The target is a PqqD family protein from Bacillota.

Target sequence: MKKMEKSIKIVRQDNGAVVFDKSTGIYFQTNDVGVYILECLSKDIDIKSIIEKIVSEFGINIKQAESDVKEFIKSLREVGLY

Starting nanobody, numbered sequentially along the chain: EVQLQASGGGFVQPGGSLRLSCAASGSTLSTYDVGWFRQAPGKEREFVSAIDSGGGGTSYYADSVKGRFTISRDNSKNTVYLQMNSLRAEDTATYYCAPLRRVGPLRVVEYWGQGTQVTVSS

Predicted structure:
Amino acid sequence: MKKMEKSIKIVRQDNGAVVFDKSTGIYFQTNDVGVYILECLSKDIDIKSIIEKIVSEFGINIKQAESDVKEFIKSLREVGLY
Amino acid sequence: EVQLQASGGGFVQPGGSLRLSCAASGSTLSTYDVGWFRQAPGKEREFVSAIDSGGGGTSYYADSVKGRFTISRDNSKNTVYLQMNSLRAEDTATYYCAPLRRVGPLRVVEYWGQGTQVTVSS
């Protein structure tokens, strides 16, 4: 299982974050759910636990949380960060 | 990918105002999410503000500029603006605008154009 790149910098904003990855030079912005997922990944929390935490933290149903986390991970892979 | 050009920078005293413009030649800007970023000497580039595509798009702001800066879009002029009020010395930076590509929930900048210098000094 591929780990999140440790070269990323997360700059918290009022409603999300900007993320910079020195190794790829890519900047991206994401929302509060995305920031939460990134922070969990940086702490090596497994995906099943992340899904459960998203349900608790944001109050969305478990199927939606699973879909959101999986799509976020896919997006990170597409840009080369996971 | 569309190339965007930032303009409107200059020298201004603390408390002053400037309006930056972000324009694309030959492309319709209204179909793009657009972000403003800035970089001060010796610091990492940071997010300032963004506006979603379309005429009624949602606007987003960094905490440090919220309430002082306003992003807007004028489709008749094919331009995105950043109105900067109540400027402070810490706002001194090169300002860049860039098209944002959506990758799921991410908004990604893959390349940068030229920036415009804003200097806030007495």

All structures and effects on binding described here are model predictions, and none has been tested experimentally.

## Trial 1: Positions 102 and 103

R102L and V103S, both in the binder's CDR3, are together disfavored by the calculation. Arg102 has no stable contact, while Val103 lies against the target's helical Ser75, Glu78 and Val79 and hydrogen-bonds to Ser75 through its backbone. The variant cannot be placed reliably, so the responsible substitution is unclear. The starting design remains the baseline.

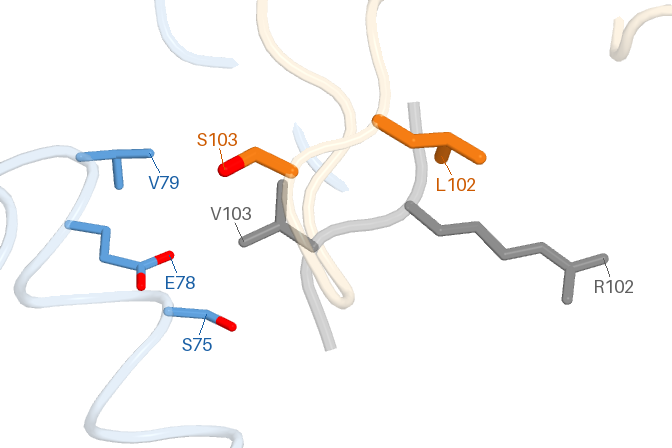
R102L and V103S near target Ser75, Glu78 and Val79, with old side chains gray, new ones orange and target residues blue. Throughout, dashed lines are the polar contacts of just the one model drawn; the text follows the consensus of the predictions, so the two can differ.

## Trial 2: Positions 52 and 100

D52R in CDR2 and L100F in CDR3 are together expected to help. Neither residue at 52 engages the target steadily. Leu100 also lacks a stable partner, but the larger Phe100 ring reaches Gln29 on a target strand. Elsewhere, binder Val108 gains contact with target Val79, and binder Asp63 no longer sits against the similarly charged target Asp14. Added burial and reduced repulsion may both contribute. The pair enters the baseline.

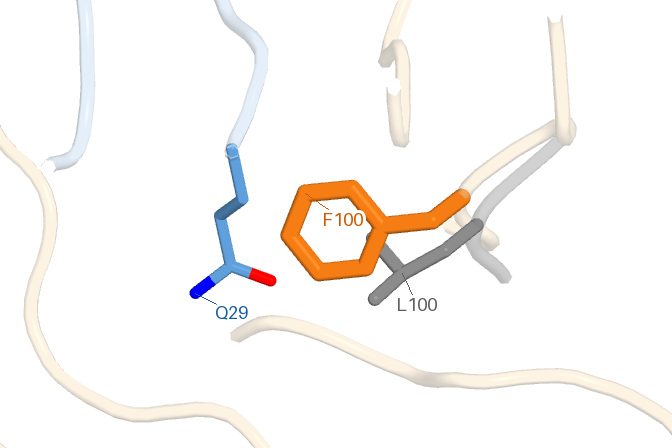
L100F beside target Gln29.

## Trial 3: Positions 104 and 106

The calculation strongly disfavors G104Y with L106Y in CDR3. In the baseline, Gly104 only grazes target Glu71 and Ser75, while Leu106 nestles against target Phe28, Phe72 and Ser75. No dependable complex emerges with the tyrosines. Two bulky rings may crowd the loop, though their effects cannot be separated, and neither is kept.

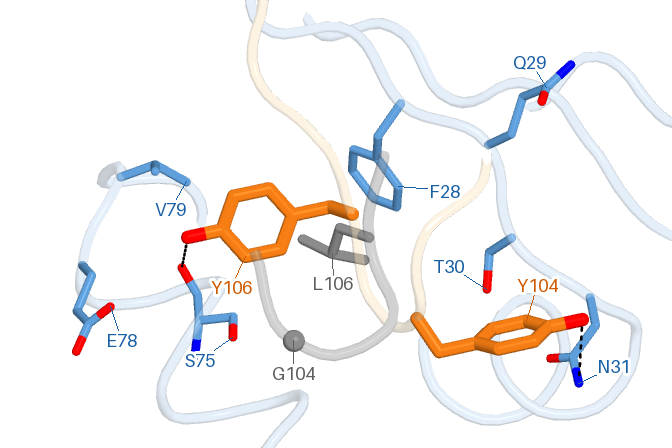
G104Y and L106Y near target Phe28, Gln29, Ser75 and Val79.

## Trial 4: Position 107

R107W is expected to hurt. Arg107 in CDR3 forms a backbone-to-backbone hydrogen bond with target Gln29, as in paired strands. Tryptophan could in principle make the same bond, yet the variant's placement is uncertain. A large hydrophobic side chain may suit this position poorly, and Arg107 stays.

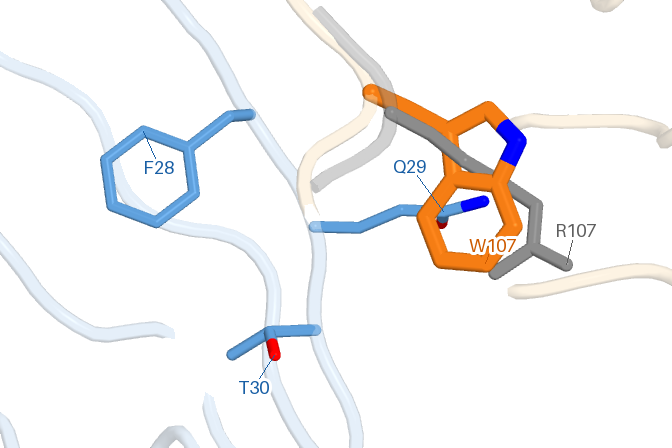
R107W near target Phe28, Gln29 and Thr30.

## Trial 5: Positions 105 and 107

With P105T and R107N in CDR3, the calculation shows no clear preference. Pro105 rests against target Glu71 and Phe72. Thr105 keeps only the Glu71 contact but adds backbone and side-chain hydrogen bonds to target Ser75, while Asn107 preserves the backbone bond to target Gln29. Binder Val103 loses its contacts with Ser75 and Glu78, so gains and losses may cancel. The baseline is unchanged.

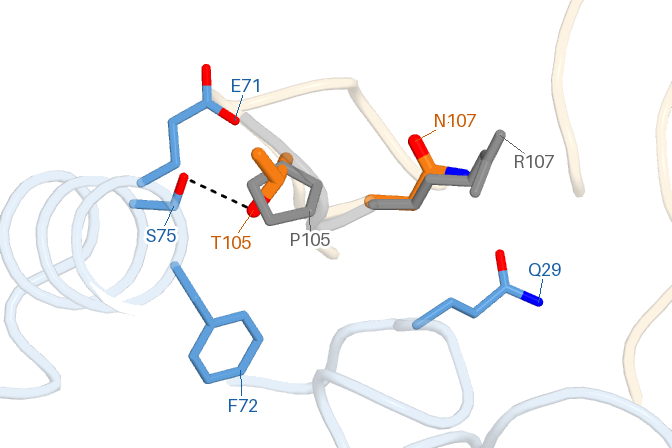
P105T and R107N with target Gln29, Glu71, Phe72 and Ser75.

## Trial 6: Position 107

R107L is disfavored by the calculation. Leu107 retains arginine's backbone bond to target Gln29 and adds side-chain contact with it, while binder Phe47 gains contact with target Tyr27. These contacts do not explain the decline. Since tryptophan also fares poorly and asparagine is tolerated within a pair, the position may prefer a polar residue. Arg107 is retained.

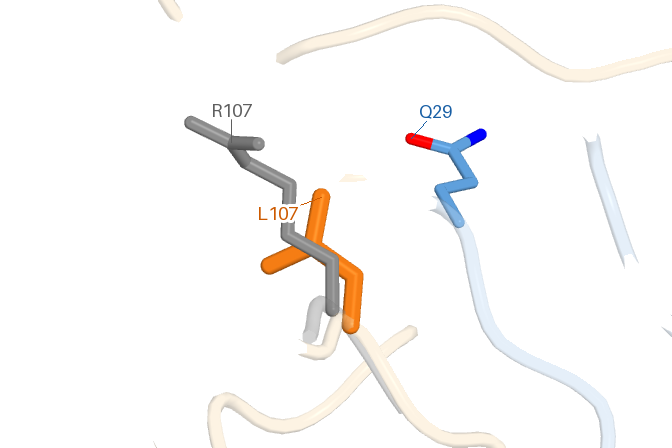
R107L beside target Gln29.

## Trial 7: Position 104

G104R is expected to hurt considerably. Gly104 sits at the fringe of target Glu71 and Ser75, and although arginine could pair with a glutamate, the variant has no trustworthy binding arrangement. Glycine permits backbone angles that other residues resist, which may matter to CDR3 in this particular design. The baseline keeps it.

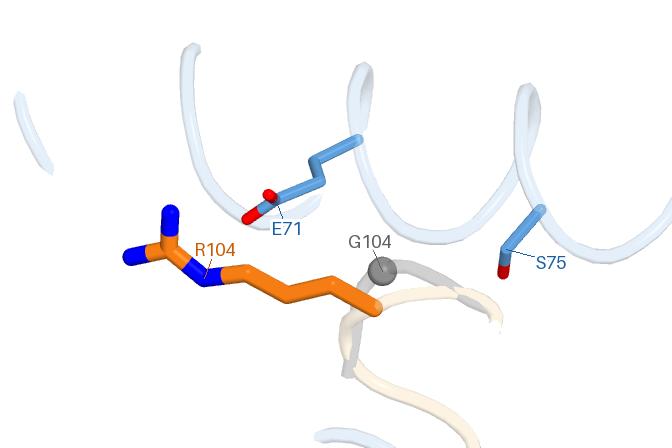
G104R near target Glu71 and Ser75.

## Trial 8: Positions 33 and 50

D33N in CDR1 and A50Q in CDR2 are strongly favored by the calculation. Asp33 has no lasting contact, and Ala50 only brushes target Gln29. Now Asn33 hydrogen-bonds to Gln29, and Gln50 reaches both Gln29 and the target's loop residue Gln13. Amides both donate and accept hydrogen bonds, making them natural partners for glutamines.

The binder's framework Phe47 also gains contacts with target Val11 and Tyr27, although binder Val103 lets go of target Ser75. The new polar network plausibly seats the binder better, with neither substitution's share isolated. Both join the baseline.

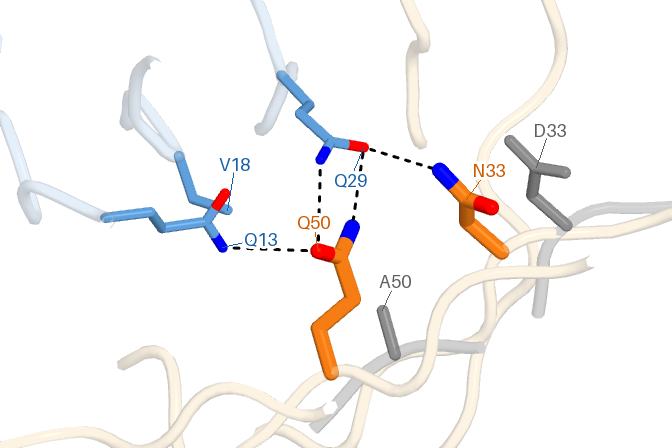
D33N and A50Q with target Gln13, Val18 and Gln29.

## Trial 9: Position 105

P105A is expected to help. In this baseline, Pro105 touches Glu71, Phe72 and Ser75 on the target helix. Ala105 keeps the Phe72 contact and forms a backbone hydrogen bond to Ser75. Removing the proline ring frees a backbone NH and relaxes the loop, either of which may enable that bond. Threonine makes such a bond too, but gives up Phe72, so combining the two contacts may be what matters. Ala105 is carried forward.

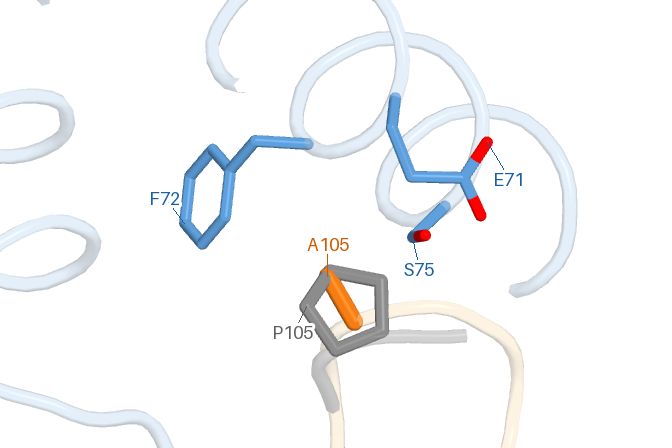
P105A with target Glu71, Phe72 and Ser75.

## Trial 10: Position 52

The calculation disfavors R52V. Although Arg52 had no steady partner when introduced, in the current baseline it hydrogen-bonds to target Gln13 and the backbone of target Asn15. Short, nonpolar valine makes neither bond. Binder Tyr60 also loses its bond to target Asp14, and binder Phe47 loses contact with target Val11 and Tyr27. Arginine appears to secure this target loop and support neighboring contacts, and it stays.

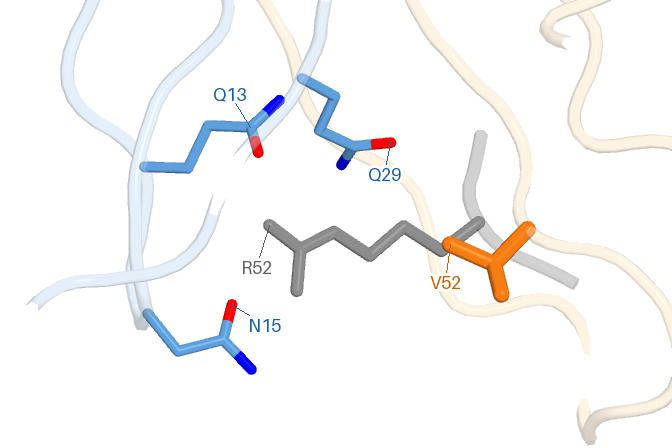
R52V near target Gln13, Asn15 and Gln29.

## Trial 11: Positions 103 and 106

Together, V103W and L106F are expected to hurt substantially. Each keeps its predecessor's target partners: Glu78 and Val79 for position 103, and Phe28, Phe72, Ser75 and Leu76 for position 106. However, binder Val108 separates from target Phe28 and Val79, and binder Phe47 from target Tyr27. The larger rings may prop the surfaces apart, so preserving local contacts need not preserve the overall fit. Neither is adopted.

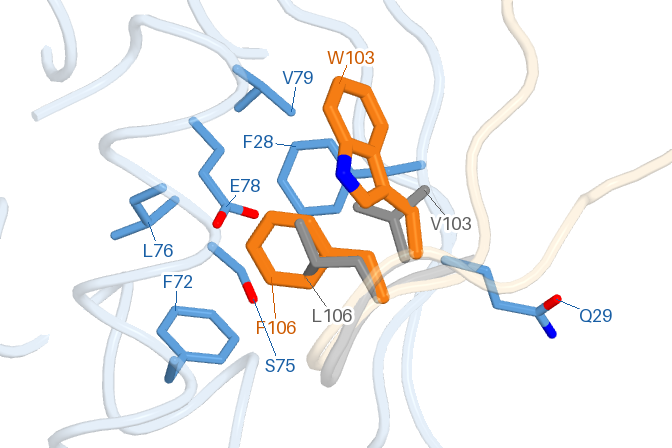
V103W and L106F with target Phe28, Phe72, Ser75, Leu76, Glu78 and Val79.

## Trial 12: Position 103

V103D is expected to make little difference. Valine's contacts with target Glu78 and Val79 disappear, Asp103 lies near the like charge of Glu78, and binder Leu106 loses touch with target Leu76. The contacts look poorer and do not account for the neutral result. Position 103 may be peripheral enough for water to screen the repulsion. The baseline keeps valine.

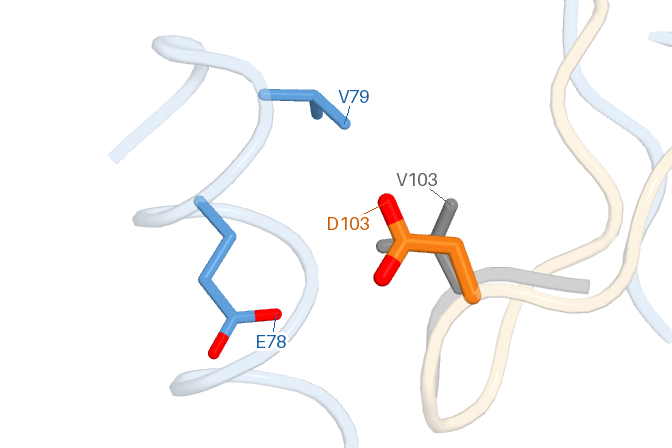
V103D beside target Glu78 and Val79.

## Trial 13: Positions 104 and 108

G104R with V108L is neither favored nor disfavored by the calculation. Where glycine makes only glancing contact, Arg104 forms salt bridges with target Glu71 and Glu78, but also approaches the positive target Lys74. Leu108 keeps valine's contact with target Val79 while exchanging Phe28 for Ile26.

The contrast with trial 7 shows that the effect of G104R depends on context. Either V108L or the substitutions adopted since then could explain the tolerance. The pair is not carried forward.

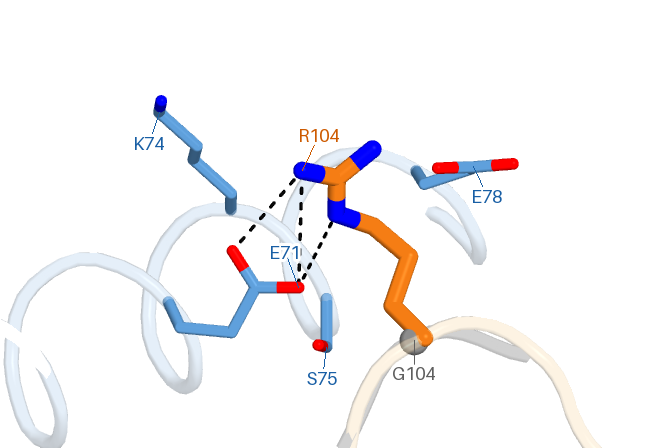
G104R with target Glu71, Lys74, Ser75 and Glu78.

## Trial 14: Positions 100 and 106

F100I with L106I is heavily disfavored by the calculation. Phe100 spans target Val18, Phe28 and Gln29, whereas Ile100, like the original leucine, finds no stable partner. Ile106 retains three of leucine's target neighbors but loses Leu76. Binder Asn33 also loses its bond to target Gln29, and binder Phe47 leaves target Val11 and Val18. Isoleucine may lack the reach at 100 or the shape at 106, or both. The baseline stands.

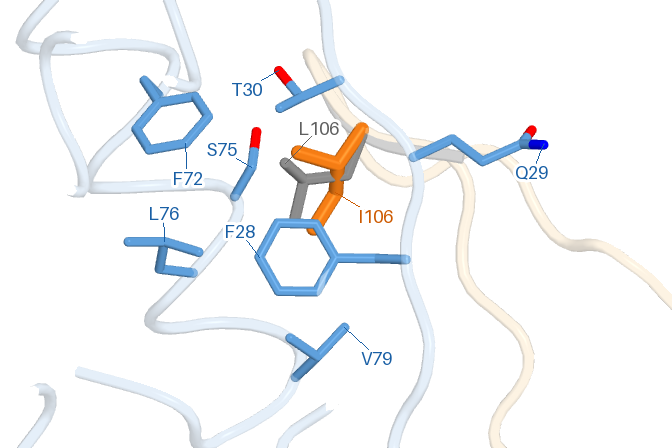
L106I with target Phe28, Phe72, Ser75, Leu76 and Val79.

## Trial 15: Positions 103 and 106

V103T and L106D together are expected to hurt badly. Val103 borders target Glu78 and Val79, and Leu106 fills the largely hydrophobic patch of target Phe28, Phe72, Ser75 and Leu76. The variant's position on the target is unresolved. Since 103 tolerates even aspartate, the charge at 106 is the likelier cause, though it is not tested alone. Both are discarded.

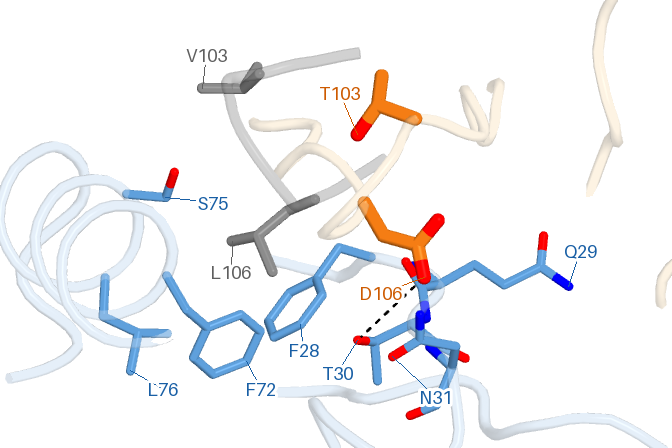
V103T and L106D near target Phe28, Phe72, Ser75 and Leu76.

## Trial 16: Position 106

The calculation strongly disfavors L106R. Leucine's fit against target Phe28, Phe72, Ser75 and Leu76 gives way to a complex that cannot be modelled with confidence. Burying a charge there would probably cost hydration without supplying a countercharge. This single substitution isolates the sensitivity of position 106, and leucine stays.

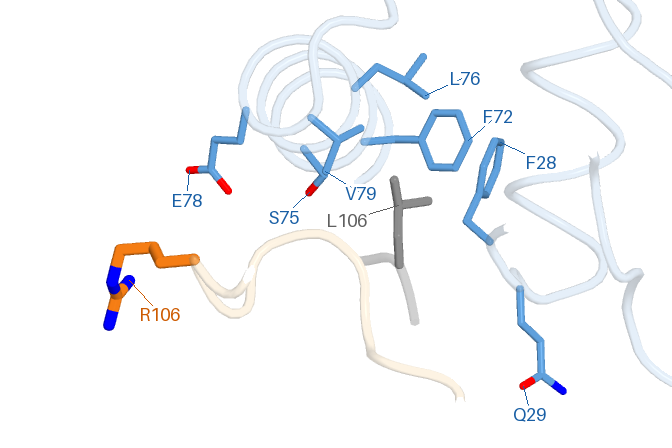
L106R laid onto the baseline's pose, near target Phe28, Phe72, Ser75 and Leu76.

## What the predictions favor

The best design is the baseline from trial 9, carrying D33N, A50Q, D52R, L100F and P105A. The calculation strongly favors it over the start and models its interface with confidence.

Final sequence: EVQLQASGGGFVQPGGSLRLSCAASGSTLSTYNVGWFRQAPGKEREFVSQIRSGGGGTSYYADSVKGRFTISRDNSKNTVYLQMNSLRAEDTATYYCAPFRRVGALRVVEYWGQGTQVTVSS

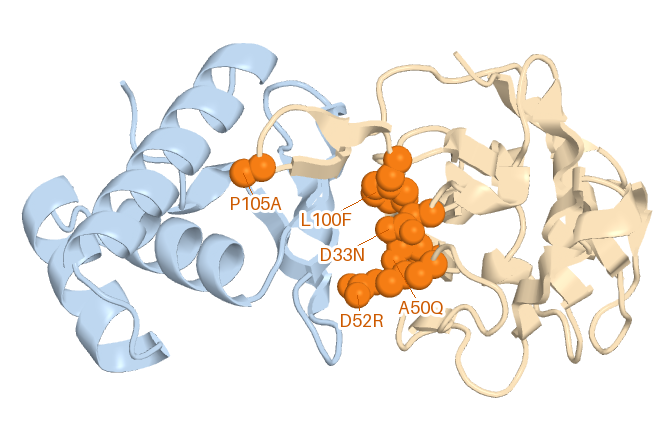
The final complex, with the target pale blue, the binder pale orange and side chains that differ from the start as orange spheres.

The predictions favor a close hydrophobic fit where the target's strands meet its helix. Binder Leu106 lies against Phe28, Phe72 and Leu76, with Val108 nearby and the aromatic Phe100 reaching across Val18, Phe28 and Gln29. A small residue at binder position 105 touches Phe72 while bonding to Ser75 through its backbone.

Target Gln13, Gln29 and the Asn15 backbone call for hydrogen-bonding partners, supplied by the binder's amides at 33 and 50 and its long arginine at 52. Binder Arg107 and Val109 pair their backbones with target Gln29 and Tyr27. The framework contributes too: Phe37, Phe47 and Trp112 surround target Tyr27, and Glu44 forms a salt bridge with target Lys9.

The predictions argue against charge at binder position 106, and every variant that replaces its leucine fares much worse. They also discourage hydrophobic replacements at 107, a short nonpolar residue at 52, and paired bulky rings in CDR3 facing the helix. Position 103 is more forgiving, while replacing Gly104 is risky and brings no predicted gain in these trials.